A phenylalanine on one helix marks the site on our target, a viral metal dependent phosphohydrolase. Around it lie a tyrosine, a histidine-bearing loop, and several leucines and glutamates.

Target sequence: MLDLEKRAEAYATEKHKGQKYGEHDYIYHLRQVVENVIKRNQGHPLLSTLIAIAWLHDVLEDTDTTYKELEREFGTAVAFCVARLSKHPDLSYQEYMELIVAAALAREVKICDTMANMVESIKSGNAKGLVKYPRQLTILVTGVYYE

Starting nanobody (VHH) sequence: QVQLVESGGGLVQAGDSLRLSCAASGRTFRIHHVAWFRQAPGKEREFVAAILWFWGGTYYADSVRGRFTISKDNAKNTVNLRMNSLKSEDTAIYYCAASTDPPDYGYFRPEEFDYWGQGTQVTVSS

The predicted pose of the binder on its target:
């Protein structure tokens, strides 16, 4: 049996097959997020769980993956956090951010995801990202929503 | 803060069907899942069925699997329990409840639920 991290990586790789992130395959983005999780969470007792959540964090939002499939494959804790990281169409941005801030593991993965997107926005000169991601990071770090 | 209001209870005969509804209002975006519980006289509340608020997964007690169906109407923020092939053993007060947290290892224990409706009586006569 592959360990949790390897199973999550393999699953996300298959589900995001053909999806792009700028000029890169989507897996490039996921690797950047996982790298941030590792750097920020050395020694964390749930580091493997955080890494799995990072690999999987967009599978509900971007693919045909269902919550029940995630729960069966990766357990309730991983599935819950991935769901918190997935913006359902019925959620406002403020409601989405509130749900993430309230869930410690999801919050940490979202910080790492936001960092990766901000770095990529700098590299590509993406003006929209350069406005969005510093503000988002501030909300995640402080826990205080602002317009 | 979430408010839950049940409706649809009543008196029916064994073999009949009945549909319960649970209307949710307030800060419903915080809900992780909604469950139906039931309580017969002199017994503890027991889990009947649950549904995830946003992502649609469903769970059933063994005693109702195949007879009851839980669903959610997103437009109305309601959770419905369609109860088919009712038995006298199904007689109880039915409660809907909502939790903001995932269930502990696949259990749906009453103490894990943050918000409760008032209950609606279902009576199944033989």
């Amino acid at each position: 049996m592959l360990d949790l991290e390897k199973r999550a990586e393999a699953y996300a790789t298959e589900k995001h097959k053909g999806q792009k992130y700028g000029e890169h395959d989507y897996i490039y983005h996921l690797r950047q997020v996982v790298e941030n999780v590792i750097k920020r969470n050395q020694g964390h007792p749930l580091l493997s769980t955080l890494i799995a959540i990072a690999w999987l964090h967009d599978v509900l939002e971007d693919t045909d993956t269902t919550y029940k499939e995630l729960e069966r494959e990766f357990g309730t804790a991983v599935a819950f956090c991935v769901a918190r990281l997935s913006k359902h169409p019925d959620l406002s941005y403020q409601e989405y951010m509130e749900l993430i801030v309230a869930a410690a593991l999801a919050r940490e993965v979202k910080i790492c995801d936001t960092m990766a997107n901000m770095v990529e926005s700098i590299k590509s000169g993406n003006a929209k990202g350069l406005v969005k991601y510093p503000r988002q990071l501030t909300i995640l770090v402080t826990g205080v929503y602002y317009e | 803060q979430v408010q839950l209001v049940e409706s649809g209870g009543g008196l029916v005969q064994a073999g009949d069907s009945l549909r319960l509804s649970c209307a949710a209002s307030g800060r419903t975006f915080r809900i992780h899942h909604v469950a139906w519980f039931r309580q017969a006289p002199g017994k503890e509340r027991e889990f009947v069925a649950a549904i995830l608020w946003f992502w649609g997964g469903t769970y059933y007690a063994d005693s109702v699997r195949g007879r009851f169906t839980i669903s959610k109407d997103n437009a109305k923020n309601t959770v419905n329990l369609r109860m088919n092939s009712l038995k006298s053993e199904d007689t109880a007060i039915y409660y809907c409840a909502a939790s903001t947290d995932p269930p502990d290892y696949g259990y749906f224990r009453p103490e894990e639920f943050d918000y409760w409706g008032q209950g609606t009586q279902v009576t199944v006569s033989s």

Nothing here is measured: both the structures and the effects on binding are computed predictions. Numbering runs sequentially along each chain, without an antibody scheme. Each mutant is compared with the parent sequence, meaning the best design so far.

## Mutant 1: F29L

Q: Would F29L hurt the binder's grip on the target?

A: Yes, it is predicted to weaken binding greatly. Phe29, in the binder's CDR1, rests against target Glu95, Glu98 and Leu99. With leucine there, no reliable binding pose emerges. Leucine is still hydrophobic, so the ring's size or flat shape probably matters.

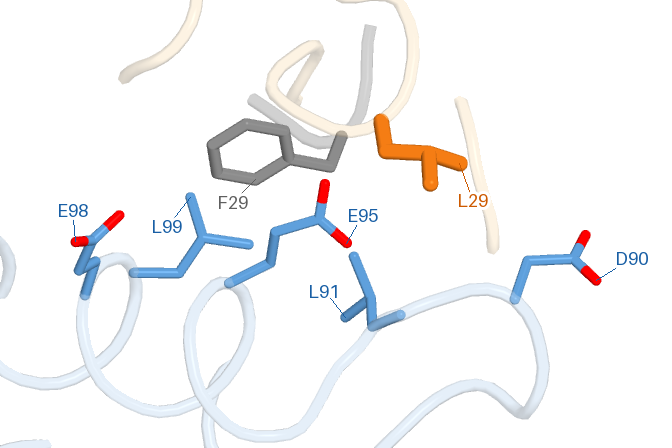
F29L, with the old side chain gray, the new one orange, and target residues including Glu95, Glu98 and Leu99 blue. Each close-up shows one of several predicted models, with close polar atoms joined by dashes; the text counts only contacts that most of the models share.

## Mutant 2: R27F+W55F

Q: Does R27F+W55F impair binding?

A: Yes, predicted binding is severely impaired. In the parent sequence, CDR1 Arg27 forms a salt bridge with target Glu98, while CDR2 Trp55 nestles among target Leu60, Tyr67, Ala83, Ser86 and His88. The mutant cannot be placed with confidence. The lost charge, the smaller ring or both could be responsible.

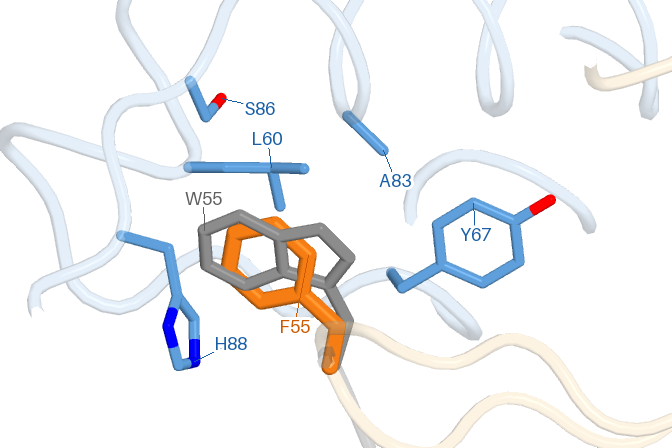
W55F beside target Leu60, Tyr67, Ala83, Ser86 and His88.

## Mutant 3: F29I+P103N

Q: Briefly, what is the expected effect of F29I+P103N?

A: It is expected to diminish binding sharply, leaving the pose uncertain. Isoleucine removes the binder's ring from the target helix bearing Leu99. CDR3 Pro103 only grazes target Thr76, though its rigidity may help shape the loop. We cannot separate the two effects.

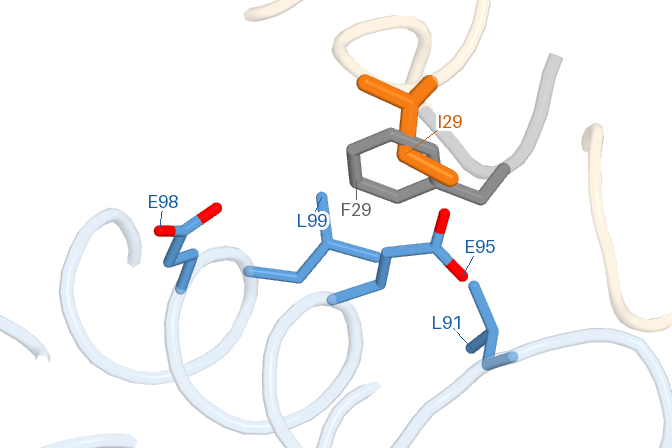
F29I beside target Leu91, Glu95, Glu98 and Leu99.

## Mutant 4: F29L+R30S

Q: How would you summarise the consequence of F29L+R30S?

A: Greatly reduced predicted binding, with no dependable pose. CDR1 Arg30 only brushes target Glu98 and Leu99, against which Phe29 lies. Since F29L is very damaging alone, we learn only that serine at position 30 does not rescue it.

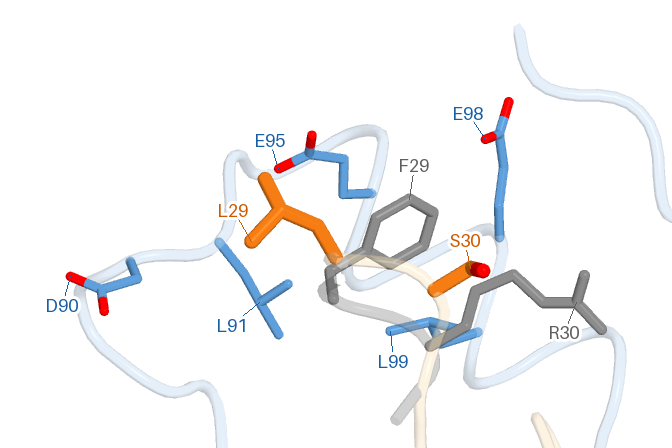
F29L+R30S near target Glu95, Glu98 and Leu99.

## Mutant 5: Y59M+P103F

Q: Would Y59M+P103F loosen the binder's hold?

A: Yes, modelled binding is far weaker, and the complex becomes uncertain. CDR2 Tyr59 lies against target Glu71 and hydrogen-bonds to it, a bond methionine cannot donate. Phenylalanine at 103 puts a bulky ring where proline skims target Thr76. Either mutation might account for the loss.

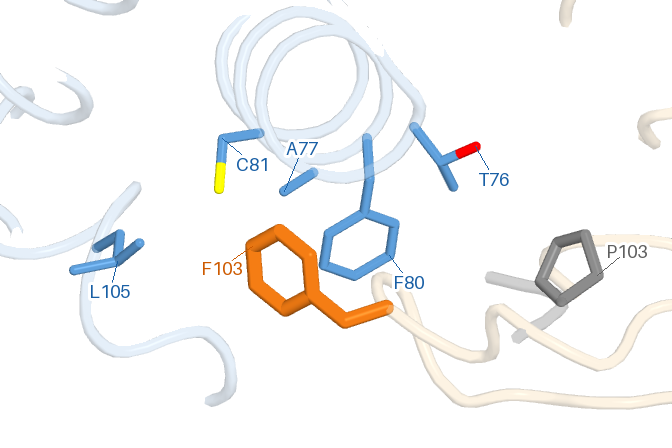
P103F laid onto the parent's pose, near target Thr76, Ala77, Phe80, Cys81 and Leu105.

## Mutant 6: F29T

Q: Does F29T impair binding to the target?

A: Yes, computed binding is badly impaired, and no convincing pose remains. Threonine is small and polar, and probably cannot cover the surface that the binder's Phe29 spans across target Glu95, Glu98 and Leu99. Even glutamates offer nonpolar carbon atoms for a ring to rest on.

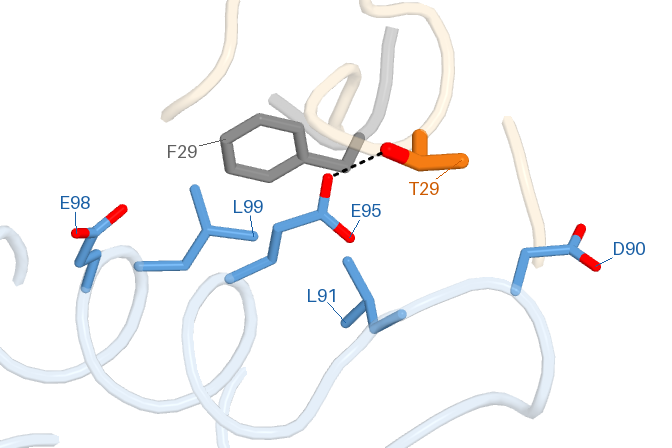
F29T beside target Glu95, Glu98 and Leu99.

## Mutant 7: F54L

Q: What effect should we expect from F54L?

A: It is expected to enhance binding. Like the phenylalanine it replaces, CDR2 Leu54 sits against target His88 and Leu91 and makes a backbone hydrogen bond to His88. A smaller side chain may fit this target loop more comfortably, although the unchanged contacts do not show why. F54L is carried forward.

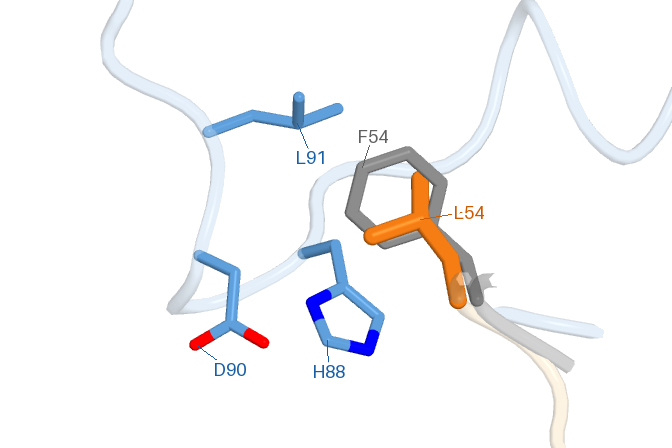
F54L beside target His88, Asp90 and Leu91.

## Mutant 8: D101N

Q: In a phrase, what does D101N do to binding?

A: Enhanced predicted binding. Neither aspartate nor asparagine at this CDR3 position touches the target consistently, so contacts do not explain the gain. Removing a negative charge might help at a site bearing several glutamates. D101N joins the parent sequence.

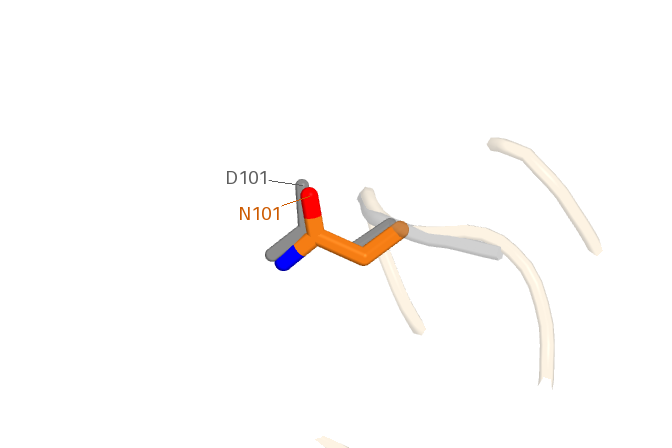
D101N, with no target residue close enough to be drawn.

## Mutant 9: F29I+Y59F

Q: Would F29I+Y59F hurt the binder's grip?

A: Yes, the predicted grip is much weaker, with no trustworthy pose. The binder's Tyr59 now leans on target Lys68 while hydrogen-bonding to Glu71, and phenylalanine lacks the hydroxyl for that bond. The Phe29 ring goes too, so the hydroxyl's own worth remains unknown.

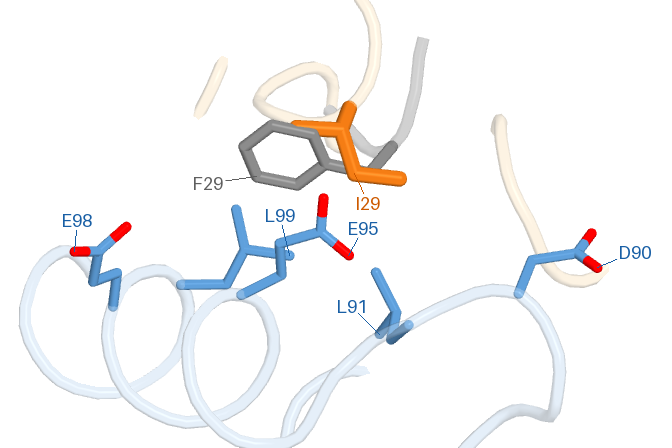
F29I near target Glu95, Glu98 and Leu99.

## Mutant 10: T100L+P102A

Q: Does T100L+P102A impair binding?

A: No, it improves predicted binding. In the parent's CDR3, Thr100 only just reaches target Phe80 and Arg84, whereas Leu100 makes a backbone hydrogen bond to Arg84, as threonine does in the starting design. Ala102 keeps proline's contact with target Phe80 but gives up Thr76. The binder's Tyr107 also gains packing and a hydrogen bond with target Glu71.

The loop may be settling into a better shape, though neither mutation can be credited alone. Both are kept.

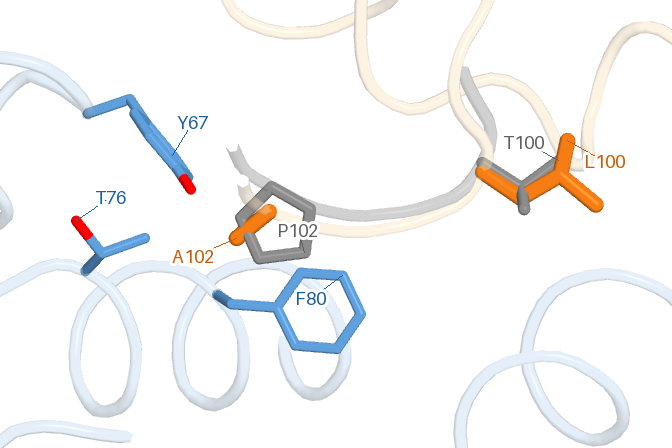
T100L+P102A near target Tyr67, Thr76 and Phe80.

## Mutant 11: L52F

Q: A short answer, please: what should L52F do?

A: It is expected to diminish binding. Leucine and phenylalanine at this CDR2 position both lie against target Tyr67, so the contacts offer no clear explanation. Perhaps the larger ring crowds the space. Leu52 stays.

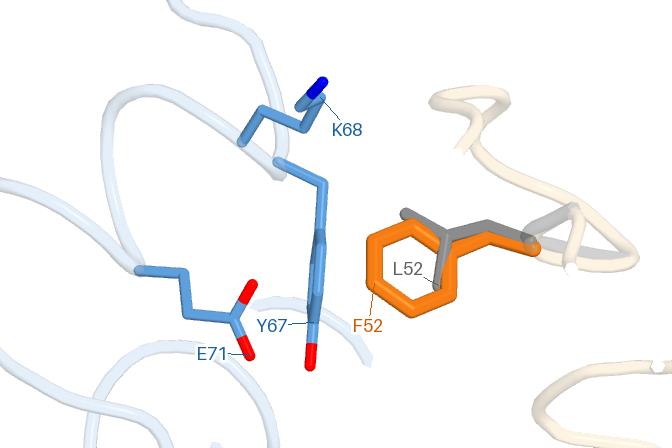
L52F beside target Tyr67, Lys68 and Glu71.

## Mutant 12: D104L

Q: How would you sum up D104L?

A: Reduced predicted binding. Neither residue at CDR3 position 104 has a lasting target contact, yet the binder's Tyr107 loses its hydrogen bond and packing with target Glu71. This suggests an indirect effect on loop shape. Asp104 is retained.

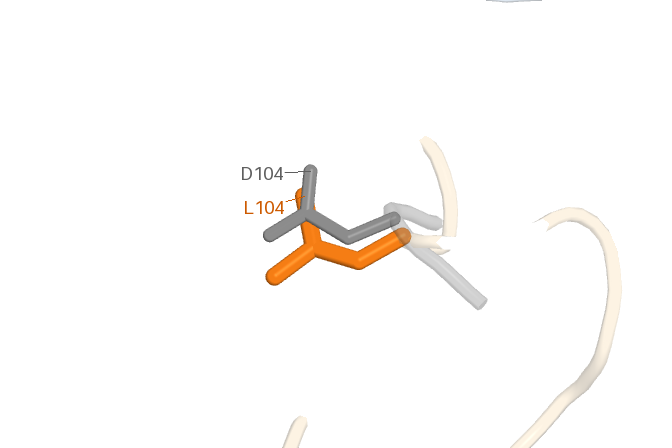
D104L, with no target residue near enough to appear.

## Mutant 13: H33L

Q: Would H33L weaken the binder's hold?

A: No, it is predicted to improve it. CDR1 position 33 has no persistent target contact before or after, but CDR3 contacts change. Asn101 now meets target Phe80, and Tyr105 settles against target Glu71 as Tyr107 lets go. Leucine may alter how the binder's loops support one another. H33L is carried forward.

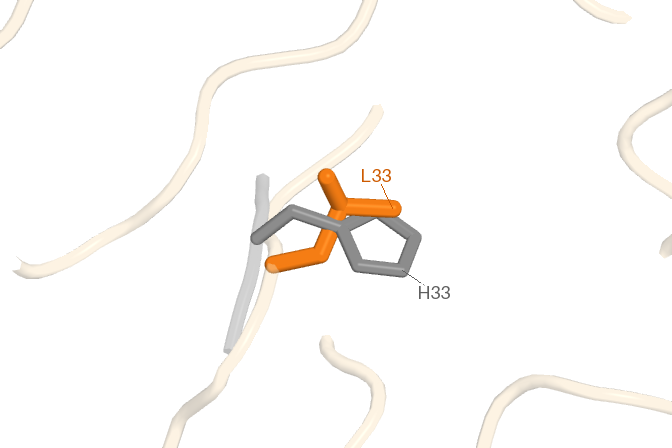
H33L, with no target residue within drawing distance.

## Mutant 14: F29Y+A102L

Q: Does F29Y+A102L impair binding?

A: Yes, modelled binding is severely impaired, and the binder's placement becomes unreliable. Tyrosine adds a hydroxyl to the ring facing target Glu95, Glu98 and Leu99, while leucine adds bulk where Ala102 meets target Phe80. Either could spoil a close fit.

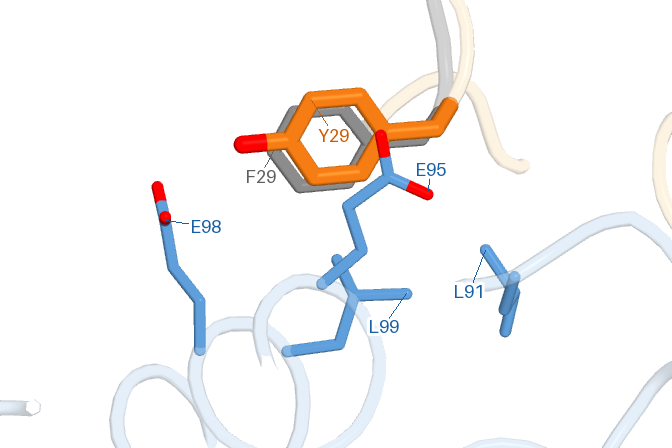
F29Y laid onto the parent's pose, beside target Leu91, Glu95, Glu98 and Leu99.

## Mutant 15: F29T+Y59E

Q: What is the expected effect of F29T+Y59E?

A: It is expected to diminish binding greatly. Thr29 trades the ring's packing for a hydrogen bond to target Glu95. Glu59 puts a negative charge beside target Glu71, tyrosine's former hydrogen-bond partner, and probably repels it.

The pose shifts. Binder Leu33 and Leu52 reach target Phe80, and Ala102 gains a backbone hydrogen bond to target Arg84. However, binder Arg27 loses its salt bridge to Glu98, and binder His32 loses its hydrogen bond and packing with Tyr67. The new contacts apparently do not compensate, and the parent sequence stands.

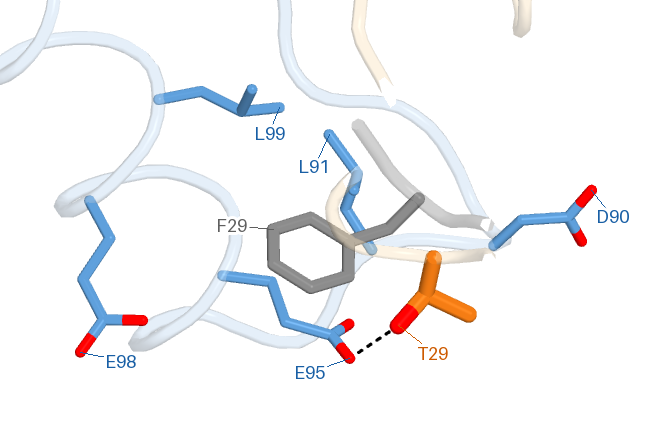
F29T near target Glu95, Glu98 and Leu99.

## The resulting design

The best design is mutant 13, which carries H33L+F54L+T100L+D101N+P102A. It is predicted to bind far better than the starting nanobody, with a confidently modelled interface.

Final sequence: QVQLVESGGGLVQAGDSLRLSCAASGRTFRIHLVAWFRQAPGKEREFVAAILWLWGGTYYADSVRGRFTISKDNAKNTVNLRMNSLKSEDTAIYYCAASLNAPDYGYFRPEEFDYWGQGTQVTVSS

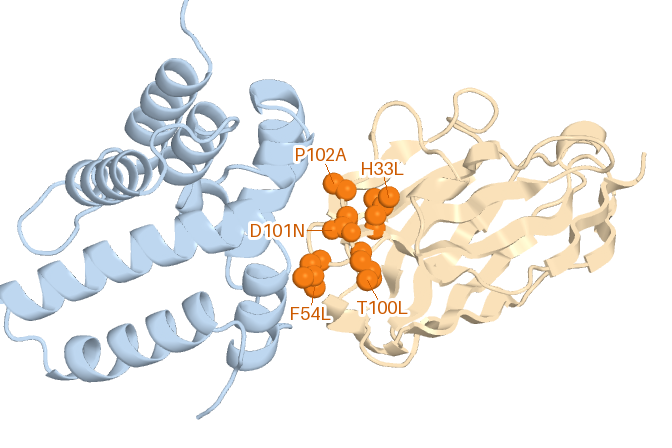
The final complex, with the target pale blue, the binder pale orange, and side chains that differ from the start as orange spheres.

## What does this target want from a binder?

In CDR1, the predictions favor phenylalanine at 29 against target Glu95, Glu98 and Leu99. Beside it, positively charged Arg27 pairs with target Glu98, while His32 engages target Tyr67 and Phe80. Leucine at 33 seems to help indirectly.

In CDR2, they favor leucine over phenylalanine at both 52 and 54. Trp55 spreads its large ring across the site, Thr58 makes a backbone hydrogen bond to target Lys68, and Tyr59 offers a hydroxyl to target Glu71. Arg27, Trp55 and Tyr59 look worth keeping, though none is mutated alone.

In CDR3, they favor Leu100 together with small Ala102, and neutral Asn101, facing target Arg84 and Phe80. Tyr105 supplies a ring against target Glu71.

The predictions argue against shrinking Phe29, enlarging Leu52, replacing Asp104 with leucine and, less certainly, placing an acid opposite target Glu71.